Reshaping a nanobody against a nucleotidyltransferase domain

The starting design was a nanobody that sat with all three CDR loops against a largely helical patch of its target, a nucleotidyltransferase domain-containing protein from Chitinophagaceae. The structures, and the effect of every swap, were computed rather than measured.

Target sequence: MDNRVAQIAKEYKTNLQQIYGNELAELVLFGSHARGDYHEESDIDFAIVLHSPDTRASAELIKTSPLSSRLSIKYGVAISSLPVALHKKQTSMLGVYREIRKDGITI

Starting nanobody, numbered sequentially along the chain: QVQLVESGGGLVRTGGSLRLSCAASGSTLRQYTTKWYRQAPGLQREWIATIYVSGSINYASSVEGRFTGSRENEETVYLYLNNLEPEDTAVYYCEVYDFGTGESYWGQGTQVTVSS

This is the structural model for those sequences.
């Protein structure tokens, strides 16, 4: 994980903790930046893992989009976020969640 | 710019209760994490509670069990002060953080005075 991505990830997590408090279970970097096969135009992909079993991704994206947009502009990157319930992150057979479990880096 | 107004302070006897309110002028507090602080004369400002956008709430140990935060509507954040003691006498402030701008905003405070 490159130093700039690490800096972005820490700032994103600090701000997400202010949005969610104890509801934030983890922030996980995944995709090309977690695997190390990124290029200069690659999105920085984060899973926002929440304790609530009733997590609805569209609602959480609305809550977090002012923050992710500000950081994307600040650092000149594209931040892509995937809100997900902890139980779904742990157990889902969908390819993206298997990737997160296999290659994800917890911030 | 967000302008905050705290209200609900006053004079109350030991053991009494008050409800403090934090409201934004011309806006809602739905998408803001709100923090409550207090400052007694001659002391540093003390954090007492955080009411997160998510709805979860953290309390300082000095007030846990006696004070309760609440987000009962989209416009106003409340802090219920119960079993008040003279040591709770202070000016109480709310602060919000705007995630889109990265700026914090403060109210002017509301006085709580607890008599013996």
């Amino acid at each position: 994980m490159d130093n700039r991505v690490a800096q972005i990830a820490k700032e994103y997590k600090t701000n997400l903790q202010q949005i969610y408090g104890n509801e934030l279970a983890e922030l996980v970097l995944f995709g090309s930046h977690a695997r190390g096969d990124y290029h200069e135009e690659s999105d920085i992909d984060f899973a926002i893992v929440l304790h609530s079993p009733d997590t609805r991704a569209s609602a959480e994206l609305i809550k977090t989009s002012p923050l992710s947009s500000r950081l994307s502009i600040k650092y000149g990157v594209a931040i892509s976020s995937l809100p997900v319930a902890l139980h779904k992150k742990q157990t889902s057979m969908l390819g993206v969640y298997r990737e997160i479990r296999k290659d994800g880096i917890t911030i | 710019q967000v302008q905050l107004v705290e209200s609900g302070g006053g004079l109350v006897r030991t053991g009494g209760s008050l409800r403090l309110s934090c409201a934004a002028s011309g806006s809602t507090l739905r998408q803001y994490t709100t923090k409550w602080y207090r400052q007694a004369p001659g002391l540093q400002r003390e954090w007492i509670a955080t009411i997160y956008v998510s709805g979860s709430i953290n309390y300082a140990s000095s007030v846990e069990g006696r004070f309760t935060g609440s987000r009962e509507n989209e416009e106003t954040v409340y802090l219920y002060l119960n079993n008040l003691e003279p040591e709770d006498t202070a000016v109480y402030y709310c602060e919000v953080y705007d995630f889109g701008t990265g700026e914090s905003y403060w109210g002017q405070g509301t006085q709580v005075t607890v008599s013996s």

The binder's CDR2 lay along the target's Gln18 to Asn22, where a helix runs into a loop. Thr33 of CDR1 hydrogen-bonded to the backbone of target Gln18, while CDR3 reached target Asn15, Gln18, Ile19, Leu67 and Arg70.

The first design put leucine in place of the binder's Tyr97, in CDR3, and predicted binding improved greatly. Tyrosine had hydrogen-bonded to target Asn15 and Arg70. Leucine instead packed against target Gln18, and binder Gln31 gained a hydrogen bond to the backbone of target Ile62. The smaller side chain may have let the surfaces settle together, outweighing the lost bonds. This became the working design.

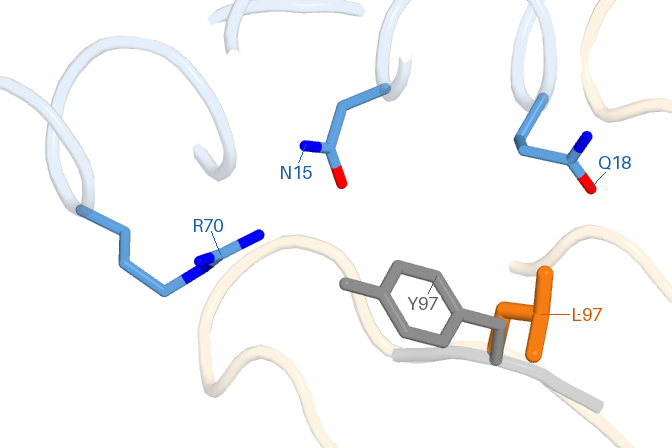
Leucine in place of Tyr97 near target Asn15, Gln18 and Arg70, with the old side chain gray, the new one orange and target residues blue. In every panel, a dashed line is a polar contact in that particular model; the text counts only contacts that most of the models share.

With asparagine in place of Ser54 in CDR2 and phenylalanine in place of Gly100 in CDR3, predicted binding remained comparable. Asn54 kept serine's contacts with target Ile19 and Tyr20, as another small polar residue might. Phe100 packed on target Pro66, which glycine had only grazed, but the pair brought no net benefit and was not kept.

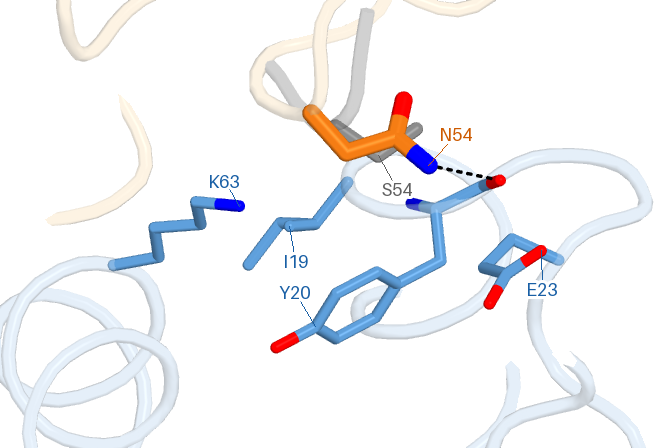
Asparagine in place of Ser54, with target Ile19, Tyr20, Glu23 and Lys63.

Isoleucine in place of Leu97 probably made a worse binder, by the prediction. It scarcely reached target Gln18, and the bond from binder Gln31 to target Ile62 disappeared. Isoleucine branches closer to the backbone than leucine, so shape seemed to matter as well as hydrophobicity. Leucine stayed.

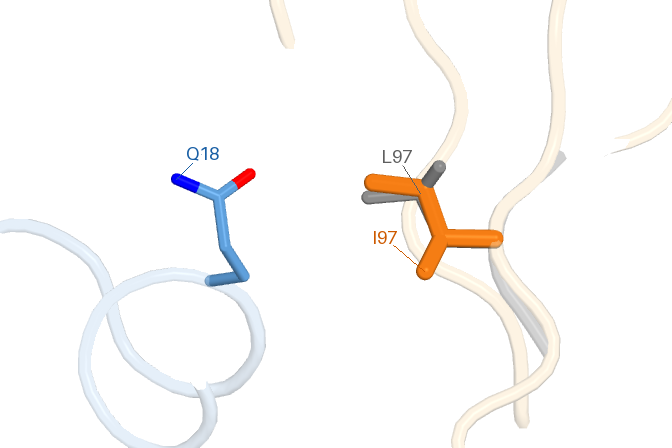
Isoleucine in place of Leu97, beside target Gln18.

With serine in place of Val53 in CDR2, much predicted affinity was lost. Valine had packed against target Ile19 and Lys63 while its backbone bonded to that of Ile19. The variant could not be placed reliably on the target, suggesting that this nonpolar packing helped seat the loop. Valine was retained.

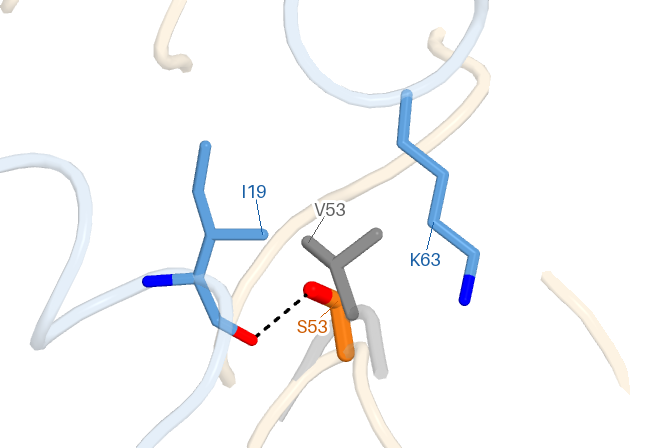
Serine in place of Val53, with target Ile19 and Lys63.

Given leucine in place of Gln31 in CDR1, with alanine for Gly100 and asparagine for Ser104 in CDR3, expected binding was diminished. Leu31 traded the hydrogen bond to target Ile62 for packing on Ile62, Lys63 and Pro66, and binder Phe99 lost contact with target Leu67. Position 100 still only brushed the target, and 104 made no lasting contact. No single swap could be blamed, and all were dropped.

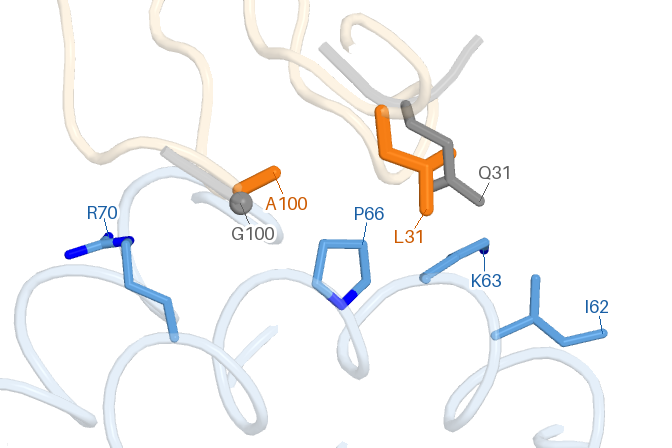
Leucine in place of Gln31 and alanine in place of Gly100, with target Ile62, Lys63, Pro66 and Arg70.

Introduced into the working design, tyrosine in place of Lys35 in CDR1 greatly loosened modelled binding. Lysine had hydrogen-bonded to target Gln18, and without it no dependable complex emerged. A rigid ring probably could not reproduce the reach of the flexible amine-tipped chain. The swap was discarded.

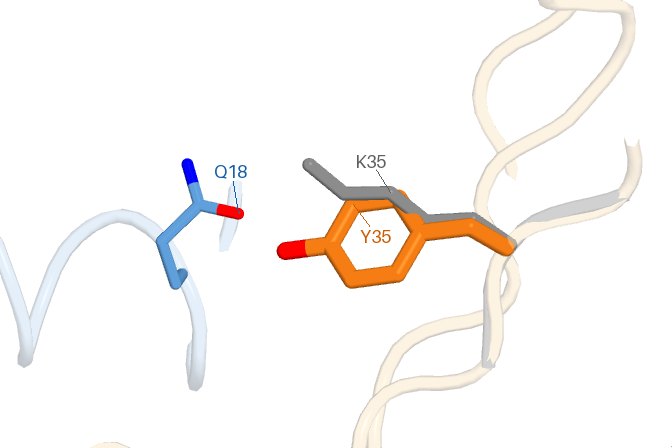
Tyrosine in place of Lys35 beside target Gln18, laid onto the earlier pose.

Serines in place of Thr28 and Arg30 in CDR1, with alanine in place of Gly100, brought a predicted gain. Neither CDR1 position held the target before or after, and alanine, like glycine, only skimmed target Pro66 and Arg70. Binder Ser54 added a hydrogen bond to the backbone of target Ile19, hinting at an indirect effect, though the contacts did not reveal which swap mattered. All three entered the working design.

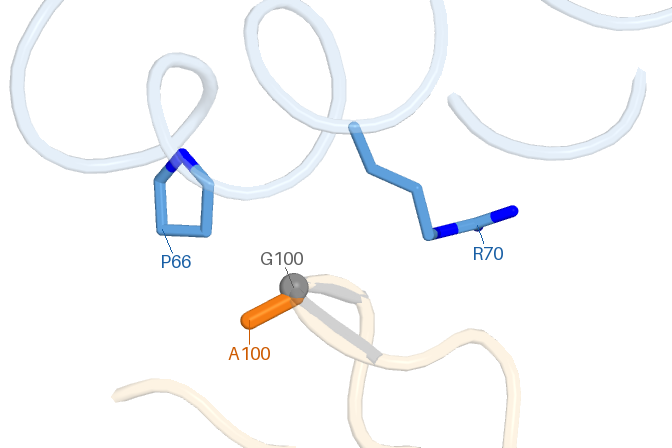
Alanine in place of Gly100, near target Pro66 and Arg70.

After tryptophan was put in place of Tyr52 in CDR2, predicted binding deteriorated sharply. Tyrosine had lain across target Gln18, Ile19, Tyr20 and Gly21, whereas the variant had no convincing placement. Aromatic character alone was apparently insufficient, perhaps because the double ring fitted this turn poorly. Tyrosine stayed.

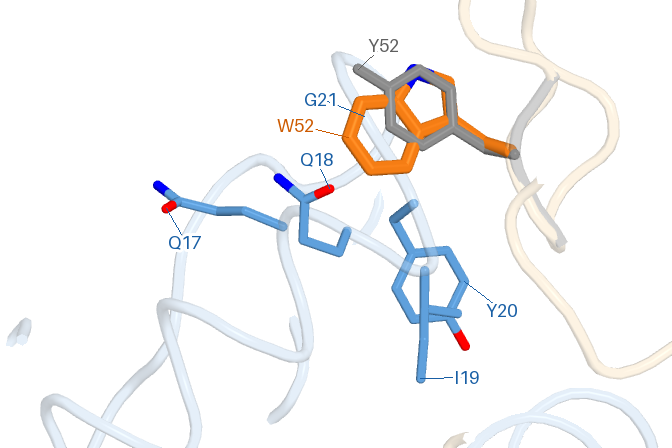
Tryptophan in place of Tyr52, laid onto the earlier pose beside target Gln17 to Gly21.

Glycine in place of Asn58 in CDR2, with glutamate in place of Gly102 in CDR3, probably gave a far worse binder in the model. Asparagine had hydrogen-bonded to target Asn22, and Gly102 had grazed target Arg70. The new complex was too uncertain to interpret, although adding or removing glycine can alter a loop's shape. Neither swap was kept.

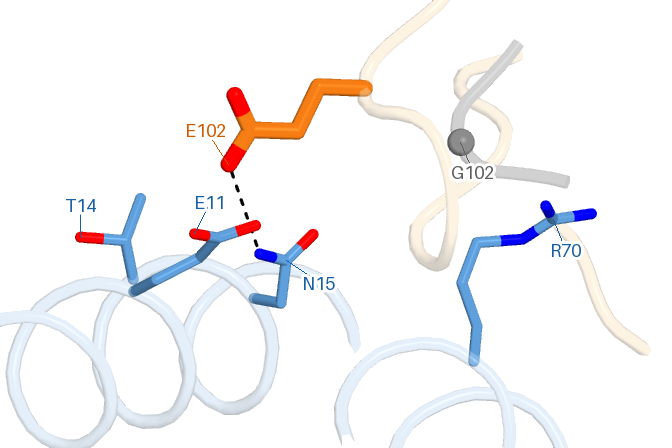
Glutamate in place of Gly102, with target Glu11, Thr14, Asn15 and Arg70.

With arginine in place of Tyr52, phenylalanine for Asn58 and tryptophan for Phe99 in CDR3, computed affinity fell steeply. Phe99 had packed against target Gln18, Ile19 and Leu67, so the design altered both aromatic residues flanking Ile19, along with the partner of target Asn22. No reliable arrangement remained to separate the effects, and the design was set aside.

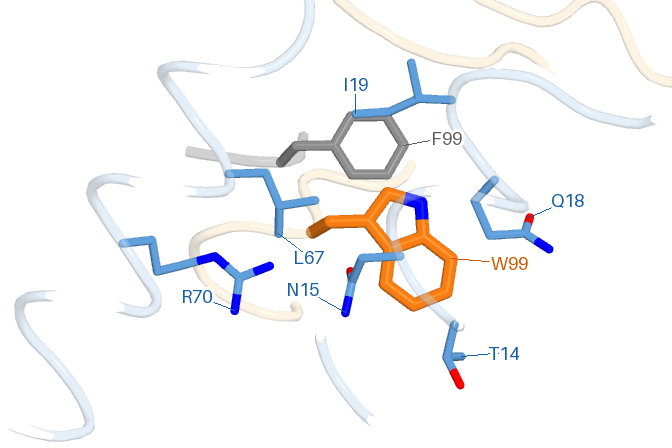
Tryptophan in place of Phe99, laid onto the earlier pose near target Gln18, Ile19, Leu67 and Arg70.

Given leucine in place of Thr33 and isoleucine in place of Ser54, expected binding was greatly diminished. Leu33 packed on target Gln18 but no longer bonded to its backbone. Ile54 packed on target Tyr20 and Glu23, keeping only the main-chain bond to Ile19. Binder Gln31 and Lys35 also lost their hydrogen bonds, and Tyr52 left target Ile19. Nonpolar bulk seemed a poor substitute for small hydroxyl groups facing exposed backbone, and the pair was dropped.

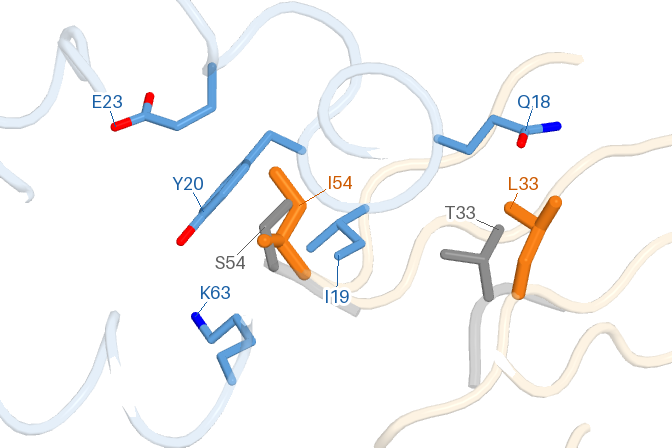
Isoleucine in place of Ser54 and leucine in place of Thr33, with target Gln18 to Tyr20, Glu23 and Lys63.

Leucine in place of Gln31, together with aspartate in place of Asn58, tightened modelled binding. The hydrogen bonds to target Ile62 and Asn22 both gave way to glancing contacts, so the contacts did not explain the gain, though neither bond was evidently essential. Leu31 had earlier appeared in a weaker design, a reminder that a combination says little about any one member. This became the working design.

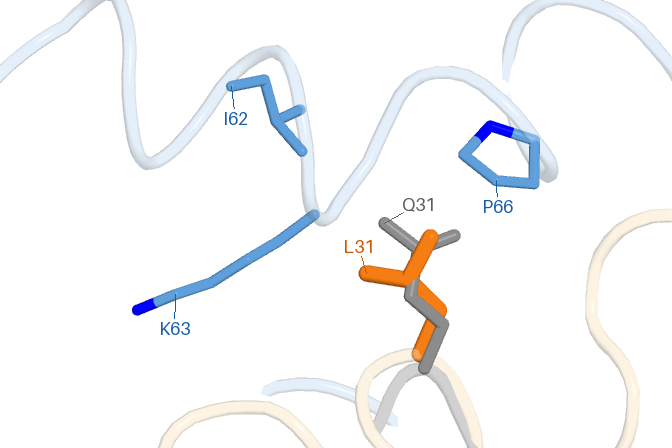
Leucine in place of Gln31, near target Ile62, Lys63 and Pro66.

Isoleucine in place of Tyr52 and leucine in place of Asp58 brought a large predicted loss. The binder no longer had a well-defined position. Aspartate had hardly met target Asn22, so losing tyrosine's broad contact was the likelier cause, although the pair could not prove it. Neither was adopted.

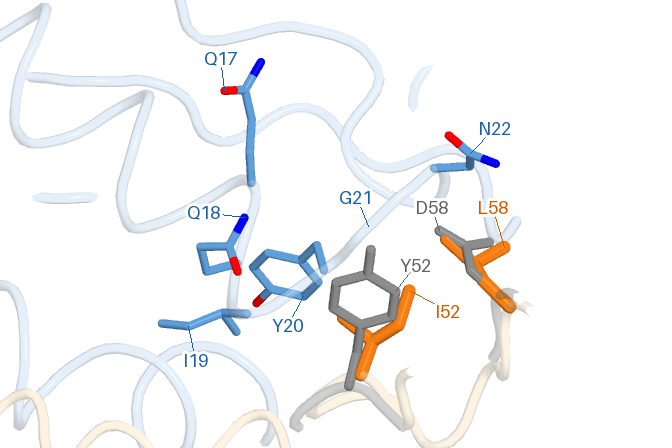
Isoleucine in place of Tyr52 and leucine in place of Asp58, laid onto the earlier pose beside target Gln17 to Asn22.

With alanine in place of Ser54, arginine for Ser56 in CDR2 and valine for Gly102, predicted binding deteriorated severely, leaving no trustworthy complex. Ser54 had bonded to the backbone of target Ile19 and Tyr20, while the other two had made only slight contact. The missing hydroxyl or the added bulk could have been responsible. The working design stood.

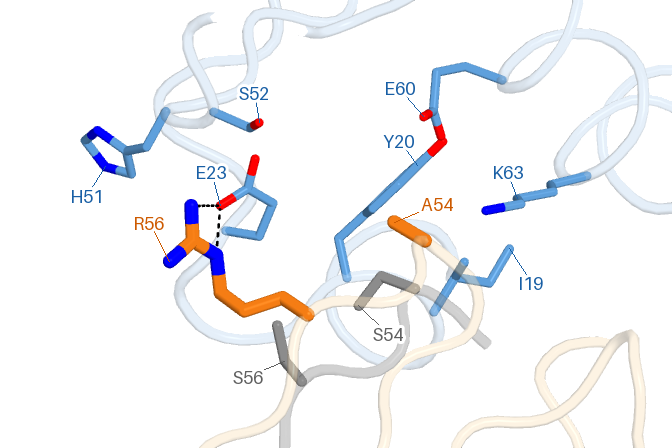
Alanine in place of Ser54 and arginine in place of Ser56, with target residues including Ile19, Tyr20, Glu23 and Lys63.

Aspartate in place of Tyr52 was predicted to give a far worse binder, again without a settled position on the target. A short, charged side chain presumably could not cover target Gln18 to Gly21. With the tryptophan result, this suggested a need for a ring of about tyrosine's size, and tyrosine was retained.

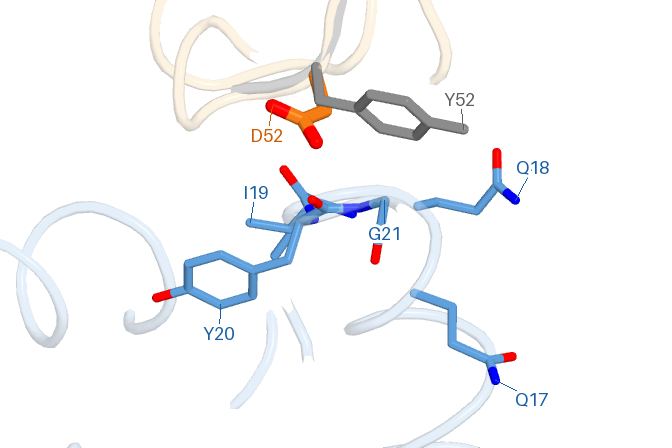
Aspartate in place of Tyr52, laid onto the earlier pose beside target Gln17 to Gly21.

As a result of methionine in place of Phe99, much computed affinity was lost. Methionine kept the packing on target Gln18, Ile19 and Leu67 and the bond from its backbone to Arg70, and even reached Asn15. The contacts alone did not account for the loss, but a flexible chain may have filled the site less firmly than a flat ring. Phenylalanine stayed.

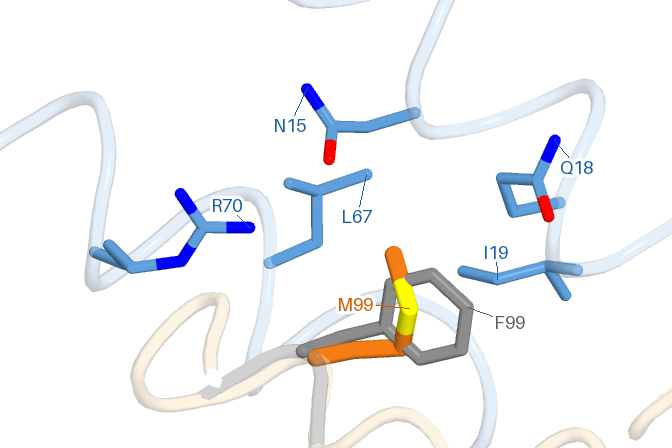
Methionine in place of Phe99, with target Asn15, Gln18, Ile19, Leu67 and Arg70.

Given tyrosine in place of Phe99, expected binding was also greatly diminished. The ring still met target Ile19 and Leu67, and the Arg70 bond held, but packing on Gln18 vanished. Binder Thr33 shifted its bond from target Gln18 to Ile19, Tyr52 lost its packing on Ile19, and Val53 lost its main-chain bond there. The extra hydroxyl appeared to displace the binder, which new contacts with target Tyr20 and Glu23 did not offset. The swap was not kept.

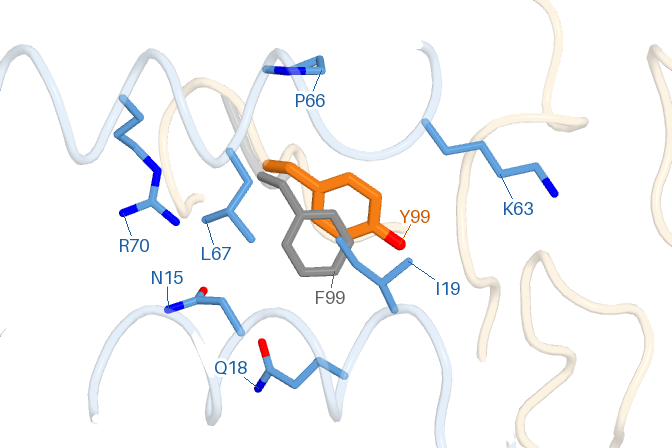
Tyrosine in place of Phe99, with target residues including Gln18, Ile19, Leu67 and Arg70.

The best design therefore carried Ser28, Ser30, Leu31, Asp58, Leu97 and Ala100. Its interface was modelled with confidence, and it was predicted to bind far better than the start.

Final sequence: QVQLVESGGGLVRTGGSLRLSCAASGSSLSLYTTKWYRQAPGLQREWIATIYVSGSIDYASSVEGRFTGSRENEETVYLYLNNLEPEDTAVYYCEVLDFATGESYWGQGTQVTVSS

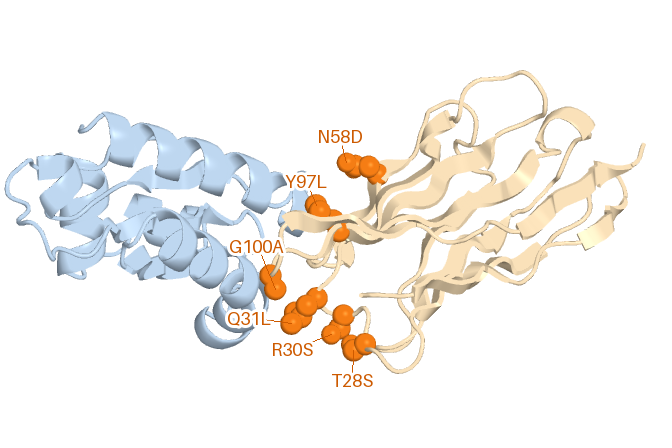
The final complex, with the target pale blue, the binder pale orange and side chains that differ from the start as orange spheres.

For this target, the predictions favor a close fit around its Gln18, Ile19 and Tyr20. On the binder, that means tyrosine at 52 across the end of the helix, nonpolar valine at 53 against Ile19 and Lys63, leucine at 97 against Gln18, and phenylalanine at 99 against Ile19 and Leu67. They also favor Lys35 bonding to the target's Gln18 and, on the weaker evidence of combined swaps, small polar residues at 33 and 54 facing its backbone. Binder positions 28, 30, 31 and 100 appear more permissive. The predictions weigh against a polar residue at 53, a ring at 35, nonpolar bulk at 33 and 54 together, and even close chemical relatives of Tyr52, Leu97 and Phe99.